Design review of a minibinder against Micrococcales dimethyladenosine transferase

The target was dimethyladenosine transferase from Micrococcales, possibly a single domain of it: MTSPTPAPAGPTCVARQIVVDAAPTEVFALLANPHRHHEVDGSGTVKQDVIGPRRLAEGDRFRVSMRMLGIPYAITSTVTRLEDDRAIEWRHPGGHRWRWEFEPTGDGRTRVTETFDHTDSPSWLMRLIKAPERNAEGIEKSLARLQRLFADR

The starting binder was: EEIEIYAATIPSEDDRLKVFVARVRDPDTGKPTVIVILGDSGLLFNADTGTVMDLQGNIVEVSPEIREKLAERAREAAEEVEEELRQ

Folding the sequences together gives this model.
């Protein structure tokens, strides 16, 4: 078991990576099904109902229902990039994107990179709420959970 | 600096909710914008656009009833900040 580490990223991105004991097709299949995203959710605090396909394609939309301190809310995402076994990216109306990338390590495992890309979001807002810092922490938790998920099988 | 942050605690039926108000000048339009941050809830409300956001920057959807409650709290907070600035 290893800890997530920094990954190369542009100035308006935050990225971390980890090695997962599974082939790219297996890890991609989990992330390509938004109904399974709760399995790697680092927060663990809110049950999410999902409306959307069980296998994403570019242009698809999916909606995740959440609850925080008694307040129900939802997030709707649009898939902007999907490359089988290699990459999935989605965006929500605020313009920022989440990107997952899967690179074979050559020994049957996968290097997984998760990126929060806020290039198209107002920089003053990102600074105000410290979203890059908060999302770096969330990314690290998600990647660690993903690694444990495949290590425990 | 284009960001002015004011902290205000607005009375709430739920004592777990604290309100922080930021008044920010949008660099693209020059127009001031009021952002209301619900403390422990982690939700933000943009009073100009009606947009609700979490502290990770996700745009989120809430019921009309919750949106109206957030808008009311944002109006109250904006009025309190304007009164303090007049002092």
């Amino acid at each position: 078991m290893t800890s997530p580490t920094p990954a190369p990223a542009g100035p308006t991105c935050v990225a971390r990576q980890i090695v997962v004991d599974a082939a790219p097709t297996e890890v991609f299949a989990l992330l390509a099904n938004p109904h399974r995203h709760h399995e790697v959710d680092g927060s663990g605090t809110v049950k999410q109902d999902v409306i959307g396909p069980r296998r994403l394609a570019e242009g698809d939309r999916f909606r995740v229902s959440m609850r925080m301190l008694g307040i129900p809310y939802a997030i709707t995402s649009t898939v902007t990039r999907l490359e089988d076994d290699r990459a999935i990216e989605w965006r929500h109306p605020g313009g920022h994107r989440w990107r997952w990338e899967f690179e074979p390590t050559g020994d049957g495992r996968t290097r997984v990179t998760e990126t929060f890309d806020h290039t198209d979001s107002p920089s003053w807002l990102m600074r105000l709420i410290k979203a890059p810092e908060r999302n770096a922490e969330g990314i690290e938790k998600s990647l660690a959970r993903l690694q444990r998920l495949f290590a425990d099988r | 600096e284009e960001i002015e942050i004011y902290a205000a605690t607005i009375p709430s039926e739920d004592d777990r909710l604290k309100v922080f108000v930021a008044r920010v000048r949008d660099p693209d339009t020059g127009k001031p914008t009021v952002i209301v941050i619900l403390g422990d809830s982690g939700l933000l409300f943009n009073a100009d656009t009606g947009t609700v956001m979490d502290l990770q920057g996700n745009i989120v959807e809430v019921s009309p009833e919750i949106r109206e409650k957030l808008a009311e709290r944002a109006r109250e907070a904006a009025e309190e900040v304007e009164e303090e600035l007049r002092q």

All structures and binding effects here are model predictions, and experiments might show something different.

Round 1 made E1D, which was predicted to be neutral and was not kept. Neither glutamate nor the shorter aspartate at the binder's N-terminus made steady contact with the target.

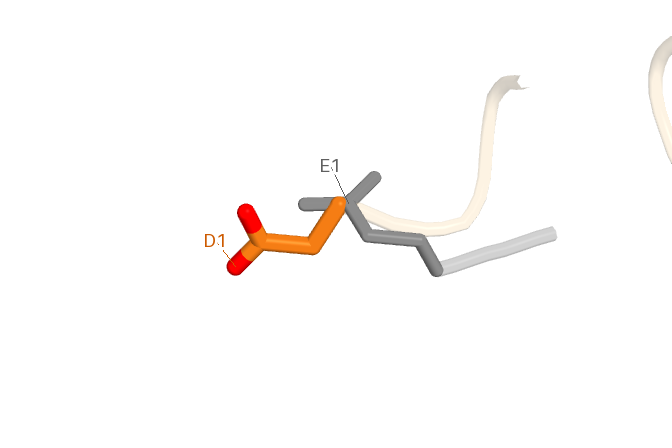
E1D, with the old side chain in gray and the new in orange; target residues, blue in these close-ups, are too distant to be drawn here. Here and below, any dashes link polar atoms that lie close in one sampled model; some don't hold up in repeat predictions, and the text doesn't count them.

Round 2 made T33H, which was computed to be favorable and gave a new working design. Thr33, on the binder's third strand, had no steady partner, whereas histidine reached Trp124 on a target helix. Its ring probably covered more of the indole, enough to outweigh the loss of backbone hydrogen bonds from binder Gln56 and Gly57.

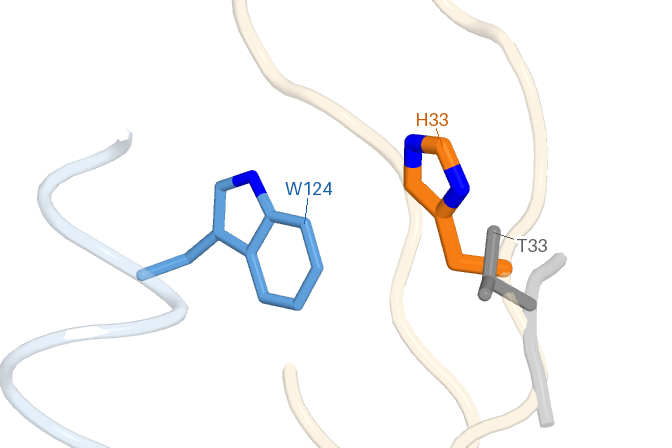
T33H beside target Trp124.

Round 3 combined A22V, D54A, I59V and V60H, and scored far below the working design. The variant could not be placed reliably on the target, so its contacts were unknown. Previously, binder Ala22 had touched target Leu128, Ile59 had met Pro93 and Gly94, and Val60 had rested against Tyr73 and Ile75, which Asp54 only grazed. No single mutation could be blamed.

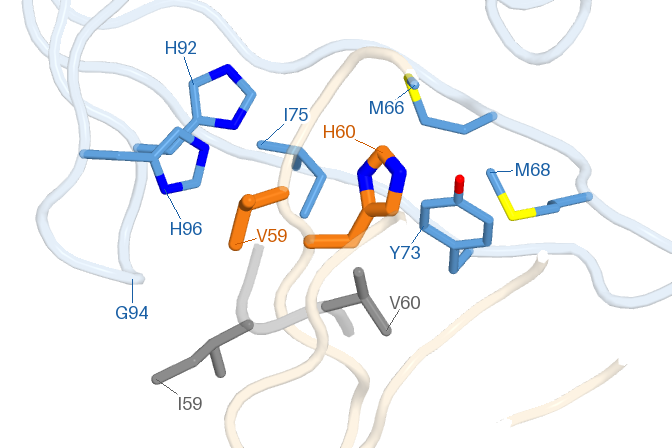
V60H and I59V near target Tyr73, Ile75, His92 and Gly94.

Round 4 made V60F alone, which was predicted to be strongly deleterious. Again no trustworthy binding pose emerged. Phenylalanine is hydrophobic like valine but much larger, suggesting that this binder loop position had little spare room against target Tyr73 and Ile75.

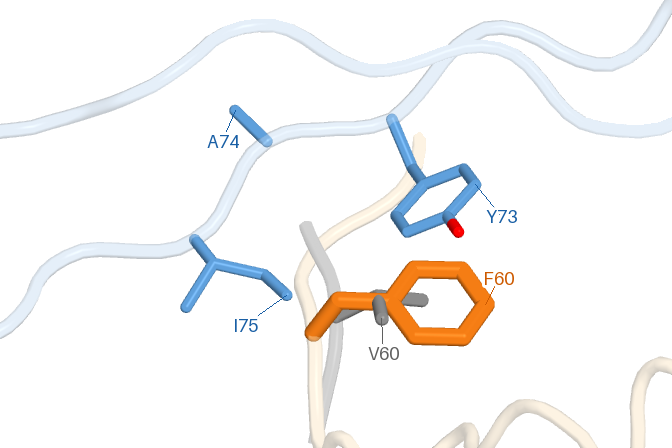
V60F with target Tyr73, Ala74 and Ile75.

Round 5 made N58S, which gave a better predicted binder and was carried forward. Serine kept the hydrogen bonds to target His92 and His96 while giving up asparagine's broader contact with those rings and Ile75. Neighboring binder Ile59 gained a backbone hydrogen bond to target Pro93, so the smaller side chain may have let the loop settle more closely. Farther off, binder Glu1 picked up target Trp124 and a salt bridge to Arg127.

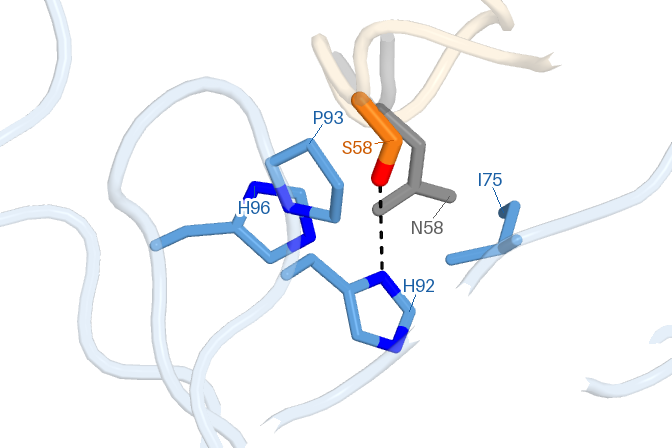
N58S among target Ile75, His92, Pro93 and His96.

Round 6 combined G57S, V60E and V62L, and was computed to be highly unfavorable. The model found no dependable arrangement for the complex. Glutamate put a charge where binder Val60 had met target Tyr73 and Ile75, a plausible cause. However, replacing the flexible Gly57 or enlarging Val62, another neighbor of target Tyr73, could also have disturbed the binder loop.

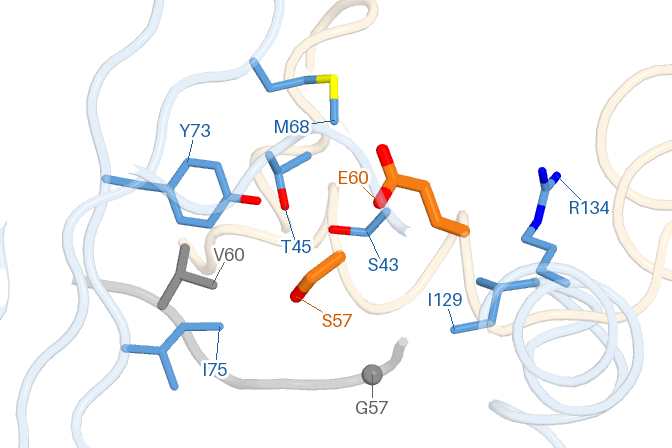
G57S and V60E, with the variant laid onto the earlier pose, near target Met68, Tyr73, Ile75 and Ile129.

Round 7 combined E1D, F20E and E76L, scored above the working design and replaced it. Binder Asp1 lost the contacts Glu1 had made with target Trp124 and Arg127. Position 20, on a binder strand, and position 76, on its helix, had no steady target contact before or after. The contacts did not explain the gain.

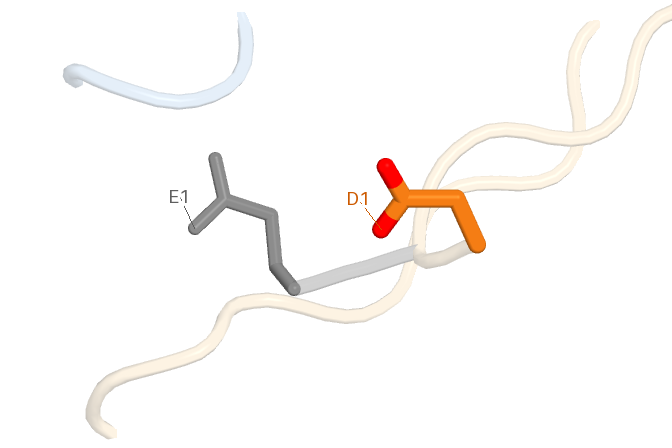
E1D, with the old binder laid onto the new pose and no target residue near enough to draw.

Round 8 combined P27L, I59W and E61V, and gave a much poorer predicted binder. Binder Trp59 preserved isoleucine's contacts with target Pro93 and Gly94, and Leu27 lost only a glancing approach to Trp124 and Arg127. Val61 kept the backbone hydrogen bonding to target Ala74 but lost glutamate's salt bridge to Arg63 and hydrogen bond to Thr76. That was the likeliest cost, although it was not isolated.

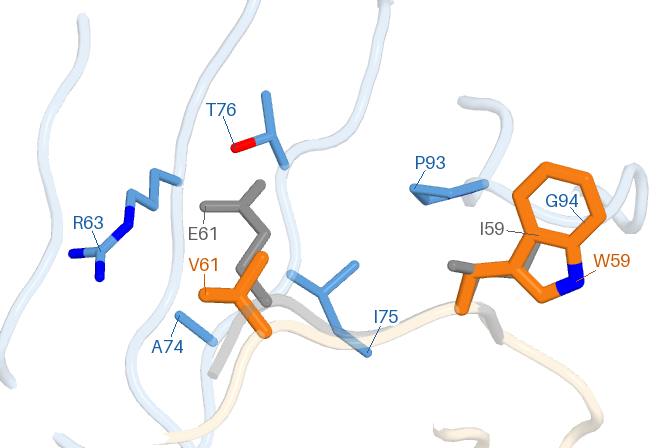
E61V and I59W with target Arg63, Ala74, Thr76, Pro93 and Gly94.

Round 9 made V60T, which was predicted to be deleterious. Threonine is close to valine in shape and still touched target Tyr73 and Ile75, and binder Asp54 even gained a hydrogen bond to Tyr73. Putting a hydroxyl in place of a methyl on this hydrophobic patch probably carried a desolvation cost. Together with V60F, this suggested that both size and polarity mattered.

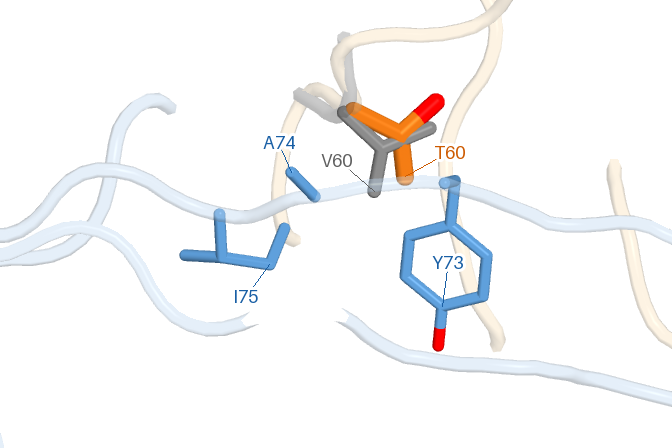
V60T against target Tyr73, Ala74 and Ile75.

Round 10 combined V19A, S41T, L55E and Q56H, scored about level with the working design and was set aside. In the binder's loops, Thr41 reached target Ile71, Glu55 turned leucine's contact with Arg134 into a salt bridge, and His56 reproduced glutamine's interactions with Asn135. Position 19 made no steady contact either way. The new interactions brought no net benefit, though opposing effects could have cancelled.

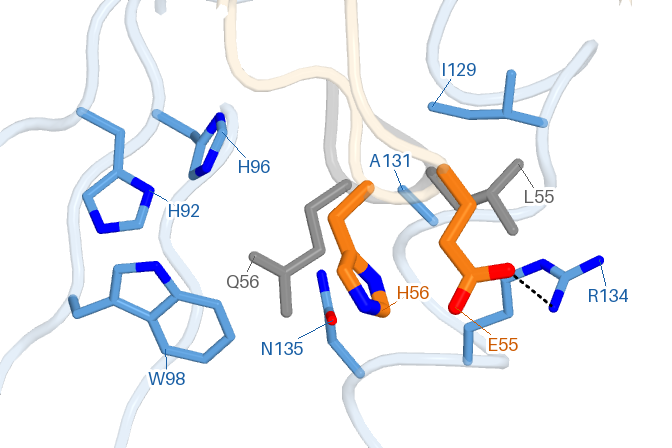
Q56H and L55E near target Ile129, Ala131, Arg134 and Asn135.

Round 11 made L55P, which was predicted to be neutral and was not adopted. Proline touched target Met68 instead of Arg134, and binder Asp26 gained a hydrogen bond to target Trp124. Position 55 appeared able to trade one partner for another.

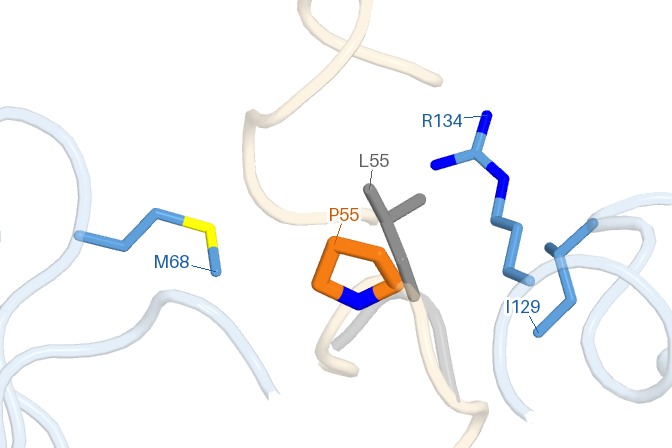
L55P with target Met68, Ile129 and Arg134.

Round 12 combined L38F, S41T, M53I and Q56H, was predicted to be beneficial and became the working design. Binder Thr41 settled against target Ile71, which serine had only brushed, Ile53 kept methionine's contact with Leu125, and Phe38 made no steady contact. His56 touched target Arg134 and Asn135, hydrogen bonding to the latter through both backbone and side chain. Binder Asp54 also gained a hydrogen bond to target Tyr73, and the Leu55 backbone one to Arg134. The β-branched Ile53 may have steadied the strand leading into this loop, but the credit belonged to the group.

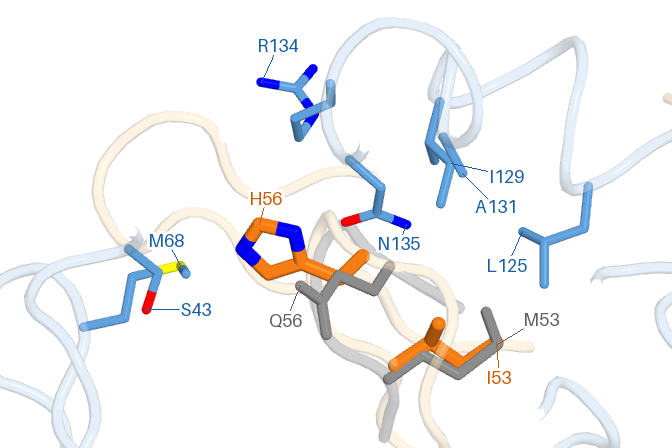
Q56H and M53I near target Leu125, Ile129, Arg134 and Asn135.

Round 13 combined E2R, L55A, S58R and E61L, and scored far below the working design. Binder Arg2 lost glutamate's salt bridge to target Arg127, although Asp1 formed one instead, and Ala55 kept Met68 but let go of Arg134. Arg58 reached target Thr45, Met66 and Tyr73, yet no longer hydrogen bonded to His92 and His96. Leu61 lost the links to target Arg63 and Thr76, as valine had. Losing these polar pairings probably outweighed the arginine's wider reach.

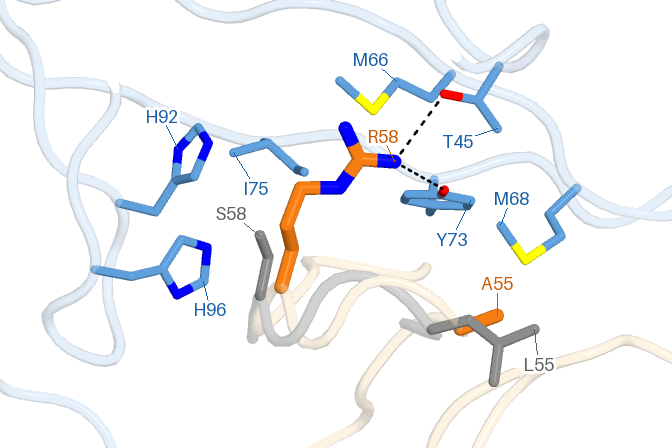
S58R and L55A among target Thr45, Met66, Met68, Tyr73, His92 and His96.

Round 14 made L43D, which was computed to be unfavorable. Leucine, on the binder's fourth strand, had lain against target Ile71 and Tyr73, while aspartate only skimmed Ile71. Binder Asp54 also lost its hydrogen bond to Tyr73. A short, charged side chain seemed a poor cover for this hydrophobic surface.

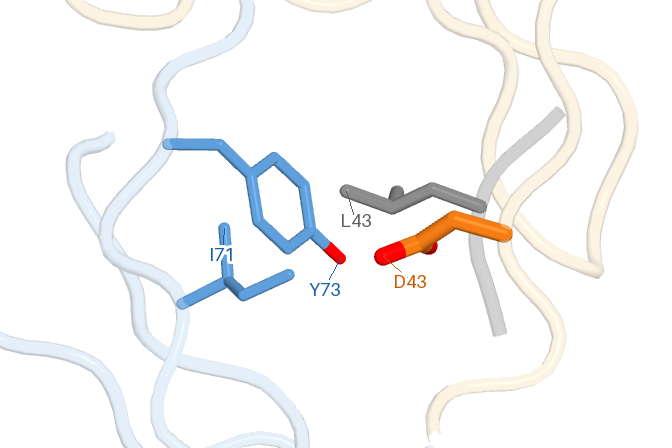
L43D beside target Ile71 and Tyr73.

Round 15 made D54N, which was predicted to be neutral, leaving the working design unchanged. Asparagine lost the hydrogen bond and close contact with target Tyr73, and binder Ser58 drew away from target Ile75. Neither the charge at position 54 nor that hydrogen bond appeared essential.

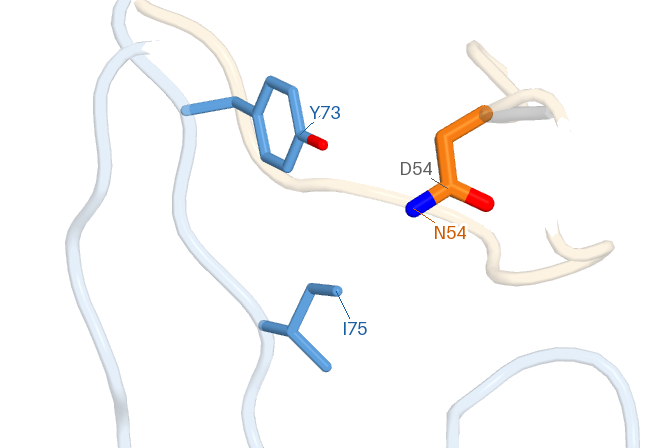
D54N near target Tyr73 and Ile75.

Round 16 combined D26Y, T41N, L55S and I66L, and was a far poorer predicted binder. Binder Tyr26 still touched target Trp124, but His33 no longer did. Asn41 lost target Ile71, Ser55 kept only the backbone hydrogen bond to Arg134, and Leu66, on the binder helix, retreated from Ile71 and Pro72. The loss may have come from thinner hydrophobic contact in several places at once.

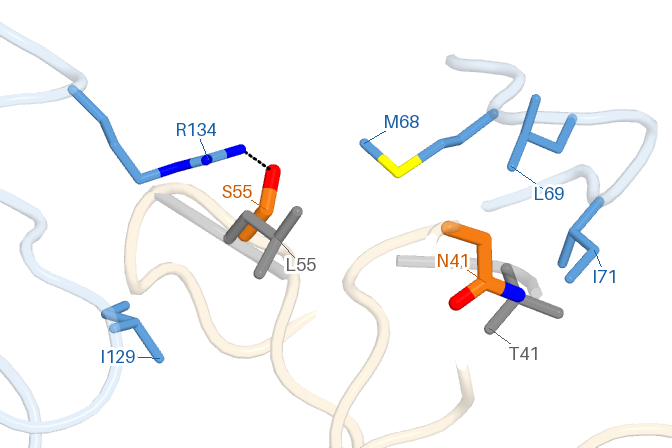
L55S and T41N with target Met68, Leu69, Ile71 and Arg134.

Round 17 combined E2K, A22M, D26V and I35V, and was predicted to be strongly deleterious. Binder Lys2 lost the salt bridge to target Arg127. Met22 still touched target Leu128 and Val26 still touched Trp124, but the shorter Val35 kept only Trp124 and lost Leu128. Binder Ile3 and His33 also parted from these helix residues. The bulkier methionine may have pushed the helix off the binder's sheet, though no variant tested this alone.

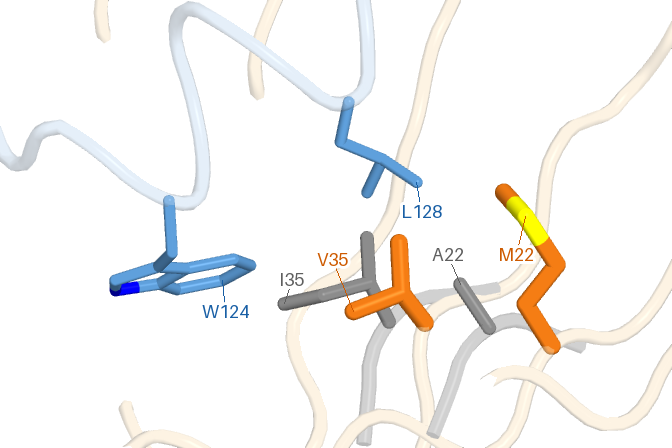
I35V and A22M against target Trp124 and Leu128.

Round 18 made S12D, which scored about the same as the working design and was not kept. Neither residue at this position on the binder's first strand made steady contact, so the added charge had no evident partner on the target.

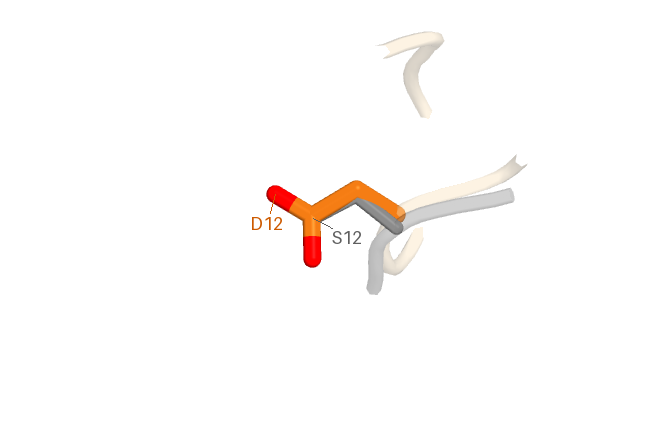
S12D, with no target residue close enough to show.

Round 19 made the reversion H56Q, which was predicted to be neutral, and histidine stayed. Glutamine still touched target Asn135 but lost the hydrogen bonds to it and the contact with Arg134, while binder Val62 regained target Tyr73. Histidine's extra contacts were therefore unlikely to be the main source of the gain in round 12.

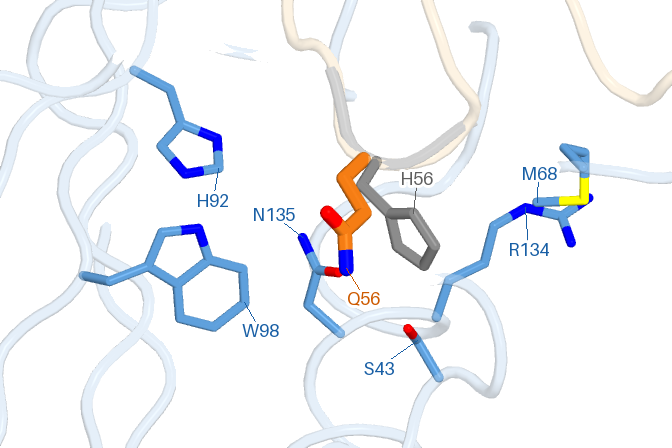
H56Q near target Met68, His92, Arg134 and Asn135.

The best design was the one from round 12, which carried E1D, F20E, T33H, L38F, S41T, M53I, Q56H, N58S and E76L. It scored far above the start and had a confidently predicted interface.

Its sequence was: DEIEIYAATIPSEDDRLKVEVARVRDPDTGKPHVIVIFGDTGLLFNADTGTVIDLHGSIVEVSPEIREKLAERARLAAEEVEEELRQ

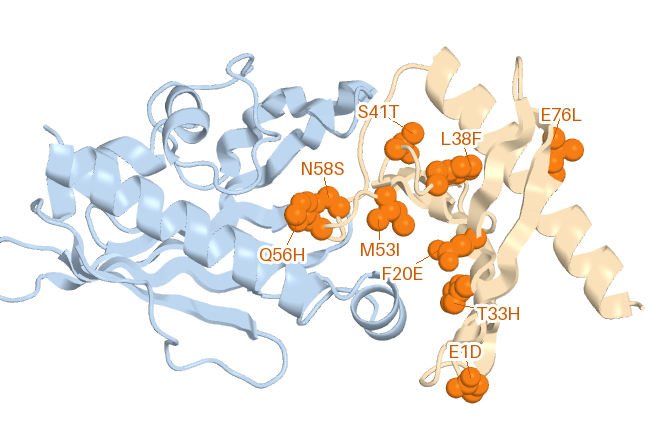
The final complex, with the target in pale blue, the binder in pale orange and the side chains changed from the start as orange spheres.

Overall, the predictions favored a binder that covered two hydrophobic patches on this target. At target Ile71, Pro72, Tyr73 and Ile75, the best evidence was for a small, nonpolar valine at binder position 60 and a hydrophobic leucine at 43, with Thr41 and Ile66 alongside. At target Trp124, Leu125, Leu128 and Ile129, they favored histidine over threonine at binder position 33, within a surface that included Ile3, Ala22, Val24, Ile35, Leu44 and Ile53.

Among the polar contacts, the predictions favored a small hydrogen-bonding serine at binder position 58, facing target His92 and His96. Binder Glu61, paired with target Arg63 and Thr76, and Glu2, paired with Arg127, looked worth keeping, although they were only changed alongside other residues. Binder positions 54 to 56 tolerated some substitutions, and extra hydrogen bonds or salt bridges there did not reliably help. The clearest things to avoid were bulk or polarity at position 60 and an aspartate at 43. With less certainty, the predictions also disfavored arginine at 58, hydrophobic replacements at 61 and a positive charge at 2.